# Substitutions in a minibinder against RimI

The target is ribosomal protein S18 acetylase RimI from Ruminococcus.

Target sequence: MANAADEVLISQASLDDIRELHEIEKHAFSAEKAATFEAFEYRITNFPQWFFKAESNGKIVGLIDGSSSDQPYITDKLYENGGGYDDSGENLLIYGLAVAPESRGNGIAHKLMSHLLTEAKKAGKKHVSLTCKESLIGFYEGMGYSNHGLSESVLGDVVSYDMELYL

Starting binder sequence: SSEAEEKEARERAALEAKMEELRRLRREVYRRRAEGGDPGEIGAIRARIERLLDDLERIVDTGPFADLKERVLALIRAAKAIPQ

All structures and binding effects here are computed predictions, so experiments might tell a different story.

## Step 1: Y30V+A78L

Would Y30V+A78L change how the starting design binds? Yes, predicted binding is far weaker.

Tyr30, on the binder's first helix, rests against target His148 and hydrogen bonds to its backbone. Ala78, on the third helix, touches target Glu152. The variant has no reliable placement on RimI and is dropped. Valine lacks tyrosine's reach and hydroxyl, while leucine may crowd the alanine site, so either could be responsible.

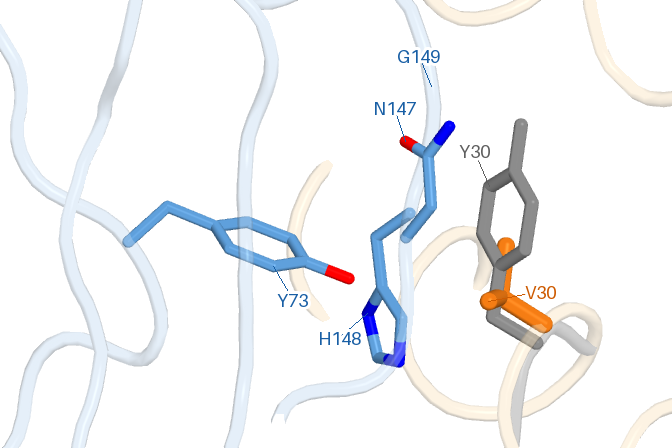
Y30V, with the old side chain in gray, the new one in orange, and target Tyr73, Asn147, His148 and Gly149 in blue. Only one of the repeated predictions is pictured each time, with dashes for its possible hydrogen bonds; the text follows the consensus of the predictions, so the two can differ.

## Step 2: R27E+A78S

Is R27E+A78S a stronger or weaker binder than the starting design? A much weaker one, the model predicts.

Binder Arg27, on the first helix, lies against target Pro72, Tyr73 and His127, hydrogen bonds to Asn91 and forms a salt bridge with Glu164. Glutamate would replace that attraction with repulsion. This may explain why no convincing complex emerges, although the polar serine near target Glu152 could contribute.

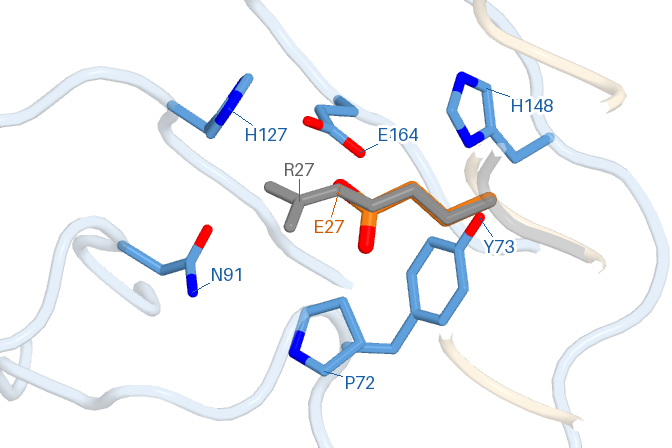
R27E with target Pro72, Tyr73, Asn91, His127 and Glu164.

## Step 3: E20K+A78V

How does E20K+A78V stack up against the starting design? Far behind on predicted binding.

Binder Glu20, on the first helix, only grazes target Gln71, while binder Ala78 sits against target Glu152. The variant's position on the target is uncertain, and the charge reversal cannot be separated from valine's added bulk.

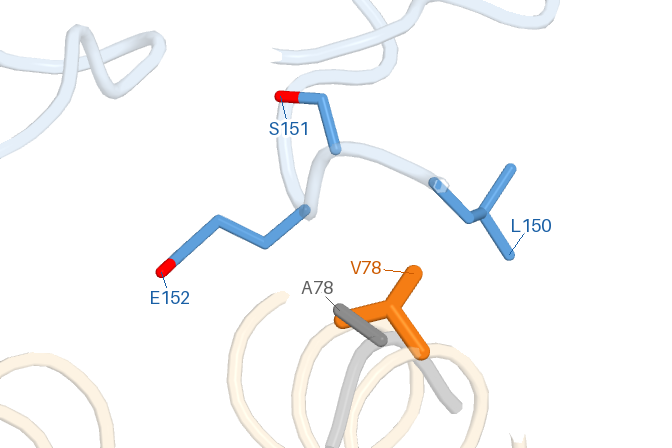
A78V with target Leu150, Ser151 and Glu152.

## Step 4: A34D

Would A34D make any difference to binding? Yes, it is predicted to bind far more strongly than the starting design.

Ala34, on the binder's first helix, has no consistent partner. Aspartate hydrogen bonds to target His148 and Tyr166 and also leans on that tyrosine. Its carboxylate seems to reach polar groups that a methyl cannot use. A34D is carried forward as the best design so far.

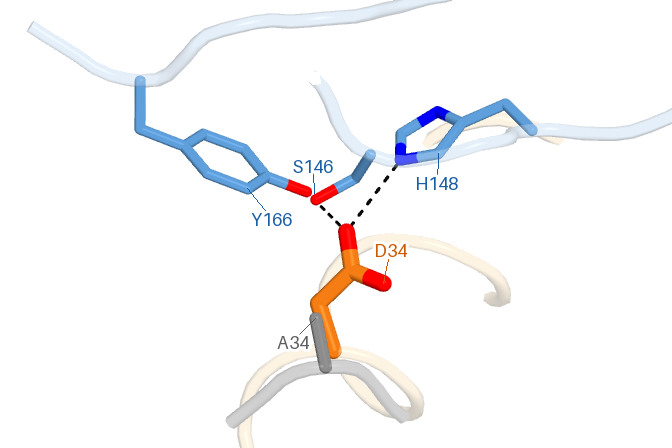
A34D with target Ser146, His148 and Tyr166.

## Step 5: L75H+R77V

Which describes L75H+R77V, stronger or weaker than the best design so far? Much weaker, by prediction.

On the binder's third helix, Leu75 presses against target Glu152, and Arg77 brushes target Leu150 and Val154. Histidine brings a polar ring, while valine removes a charge and suits helices less well. With no dependable model of the complex, the cause remains open.

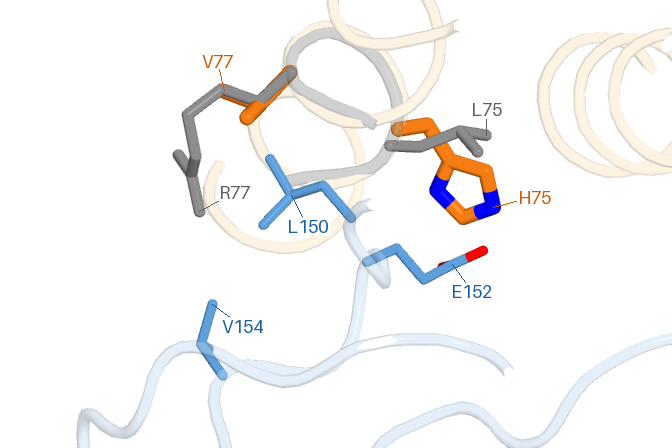
L75H+R77V with target Leu150, Glu152 and Val154.

## Step 6: R31V

How does R31V compare with the best design so far? Its computed binding falls far behind.

Binder Arg31, on the first helix, hydrogen bonds to target His127 and lies against Tyr166. The variant finds no clear binding arrangement. Valine is probably too short to span those partners, and its side chain cannot hydrogen bond.

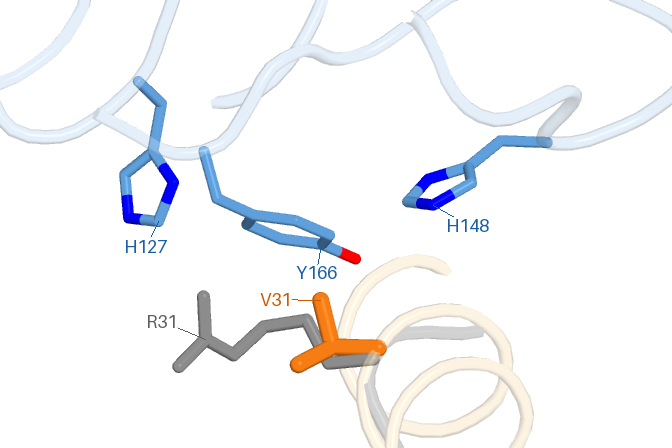
R31V with target His127, His148 and Tyr166.

## Step 7: R71P+L75V

Would R71P+L75V bind any differently from the best design so far? Yes, far more weakly in the prediction.

Binder Arg71 only skims target Lys77 and Glu152, but proline could disrupt the third helix. Valine also shortens the side chain through which binder position 75 meets target Glu152. Either might explain why the model cannot place this variant reliably.

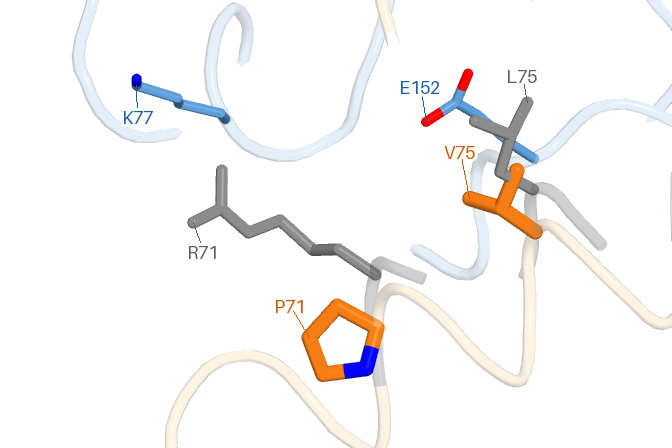
R71P+L75V with target Lys77 and Glu152.

## Step 8: A78N

Does A78N give a stronger or weaker binder than the best design so far? A far weaker one is expected.

Binder Ala78 fits against target Glu152, and replacing it alone is enough to leave the complex poorly defined. The site may favor a small, nonpolar group. That would fit the leucine, serine and valine results, though each came with a second substitution.

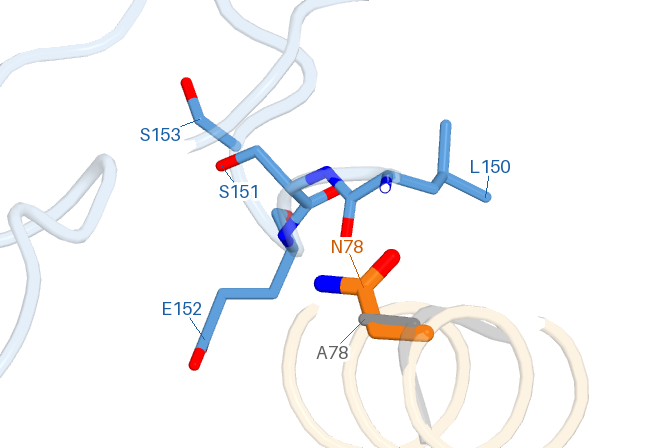
A78N with target Leu150, Ser151, Glu152 and Ser153.

## Step 9: R27M+Y30Q

Where does R27M+Y30Q stand against the best design so far? Far behind in modelled binding.

Methionine cannot reproduce binder Arg27's salt bridge to target Glu164, and glutamine lacks the ring that binder Tyr30 sets against target His148. No trustworthy arrangement emerges, and either loss could matter.

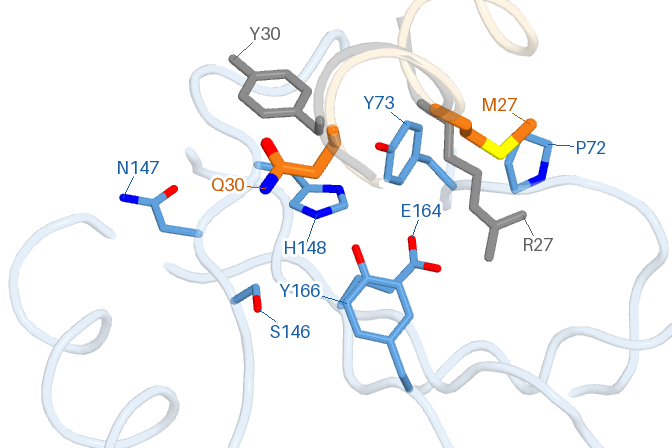
R27M+Y30Q with target Pro72, Tyr73, His148 and Glu164.

## Step 10: L75F

Would L75F alter binding relative to the best design so far? Yes, it is predicted to weaken it greatly.

Binder Leu75 contacts target Glu152, whereas the phenylalanine variant has no settled position on RimI. Both side chains are hydrophobic, so shape probably matters, consistent with the earlier pairs containing histidine or valine here.

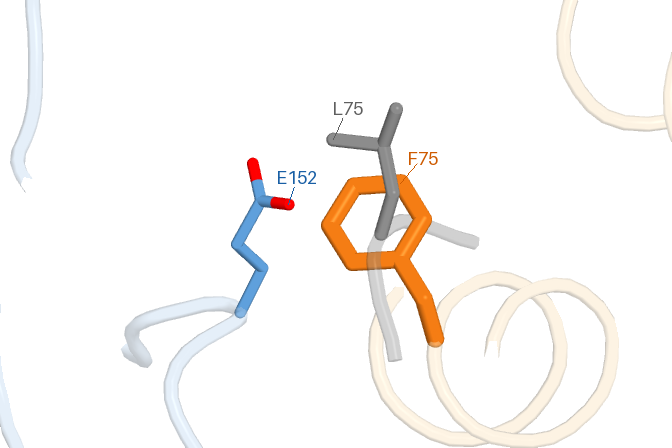
L75F with target Glu152.

## Step 11: R24K+R31M

Is R24K+R31M stronger or weaker than the best design so far? Stronger, according to the model.

On the binder's first helix, Arg24 hardly reaches target Asp70, while Lys24 settles against target Pro72. Binder Met31 gives up arginine's hydrogen bond to target His127 but nestles against both His127 and Tyr166. A flexible, nonpolar chain plausibly suits those rings, though neither substitution is tested alone. Both are carried forward alongside A34D.

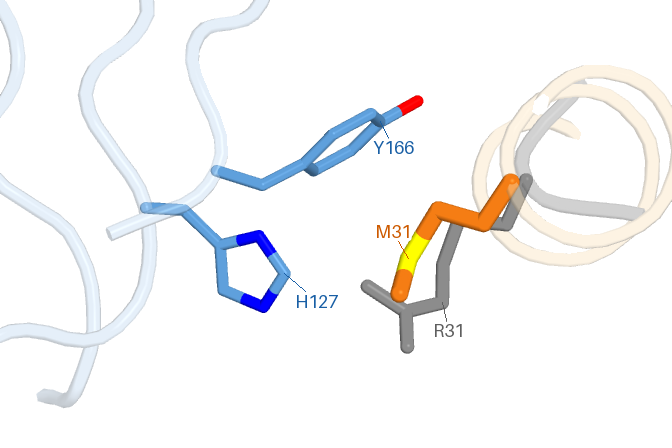
R31M with target His127 and Tyr166.

## Step 12: R27E

How does R27E alone measure up to the best design so far? It trails far behind in predicted binding.

As in step 2, the complex becomes uncertain, now without a change at binder position 78. Glutamate probably repels target Glu164 and cannot replace arginine's contacts with target Pro72, Tyr73, Asn91 and His127.

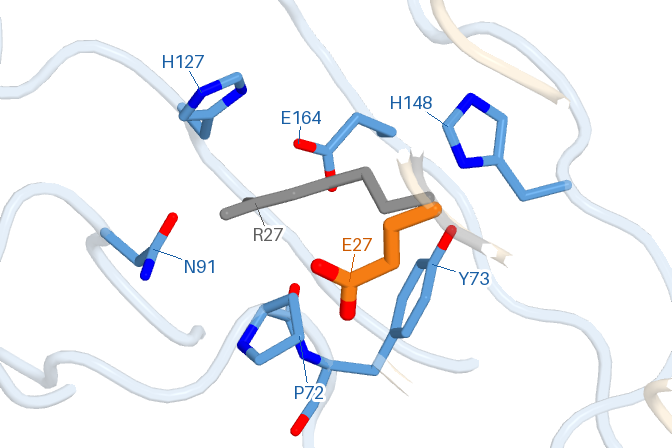
R27E with target Pro72, Tyr73, Asn91, His127 and Glu164.

## Step 13: M31W+A74Y

Would M31W+A74Y bind differently from the best design so far? Yes, its expected binding is far weaker.

Binder Met31 touches target His127 and Tyr166, and Ala74, on the binder's third helix, touches target Glu152. Large rings could crowd either site, but the variant docks too uncertainly to show which.

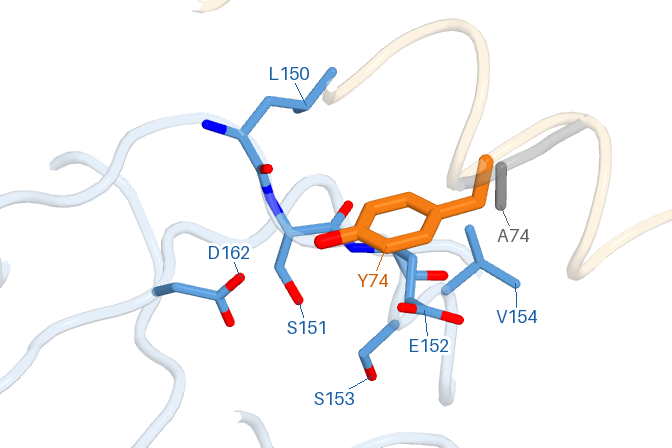
A74Y with target Leu150, Glu152, Val154 and Asp162.

## Step 14: M31W

Is M31W alone stronger or weaker than the best design so far? Far weaker, the model predicts.

Binder Trp31 still meets target Tyr166 but loses methionine's contact with target His127. The rigid indole may be unable to fit against both. Together with the valine result, this suggests a need for length and flexibility, which arginine and methionine share.

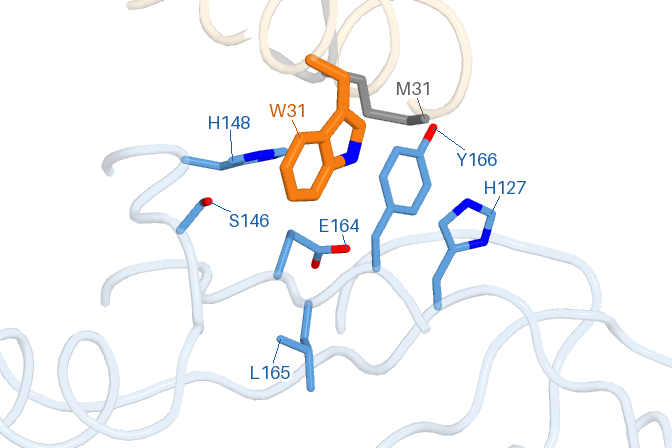
M31W with target His127, His148, Glu164 and Tyr166.

## Step 15: A81S

How does A81S stack up against the best design so far? Roughly level on predicted binding.

At this position on the binder's third helix, alanine and serine both just brush target Leu150. Elsewhere, a backbone hydrogen bond appears between binder Arg27 and target Tyr73, without evident benefit. The substitution is not kept.

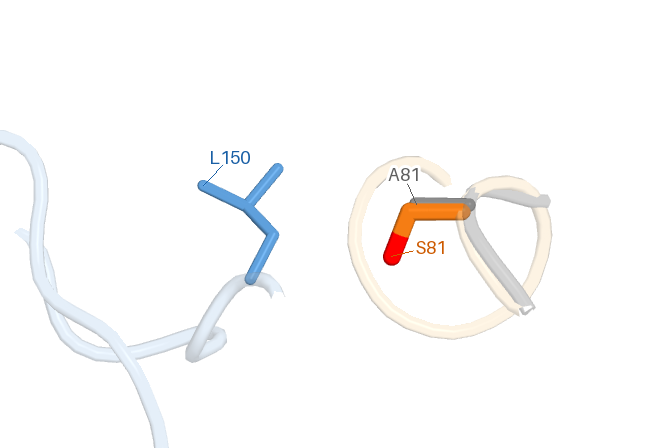
A81S with target Leu150.

## The final design: R24K+R31M+A34D

The overall best design carries R24K+R31M+A34D. Its interface is confidently modelled, and its predicted binding is far stronger than that of the starting design.

Final sequence: SSEAEEKEARERAALEAKMEELRKLRREVYMRRDEGGDPGEIGAIRARIERLLDDLERIVDTGPFADLKERVLALIRAAKAIPQ

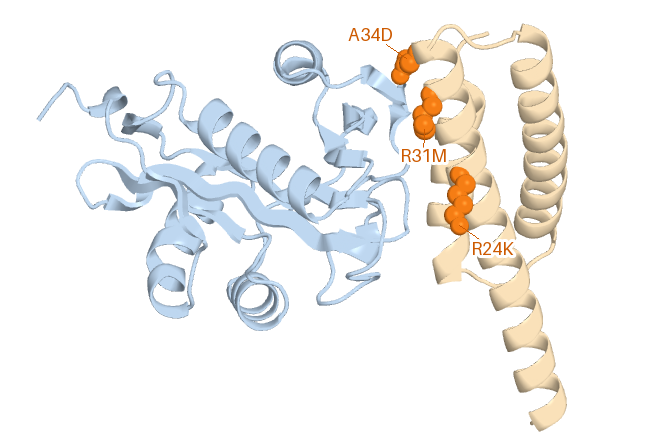
The whole complex, with the target in pale blue, the binder in pale orange and the R24K+R31M+A34D side chains as orange spheres.

## What RimI wants from a binder

The predictions favor an interface carried mainly by the binder's first helix. Its Arg23, Arg26 and Arg27 form salt bridges with target Glu152, Asp162 and Glu164, respectively, though only Arg27 is tested. Aspartate at binder position 34 gives the clearest gain, and in the final design it hydrogen bonds to target Ser146, His148 and Tyr166. Binder position 31 appears to need a long, flexible side chain that reaches target His127 and Tyr166. Binder Tyr30 against target His148 and binder Lys24 against target Pro72 also look useful, on the evidence of paired substitutions.

On the third helix, the predictions favor keeping the binder's nonpolar Ala74, Leu75 and Ala78 around target Glu152, while binder position 81 tolerates serine. The clearest things to avoid in the binder are negative charge at 27, a short branched chain or bulky ring at 31, phenylalanine at 75 and asparagine at 78.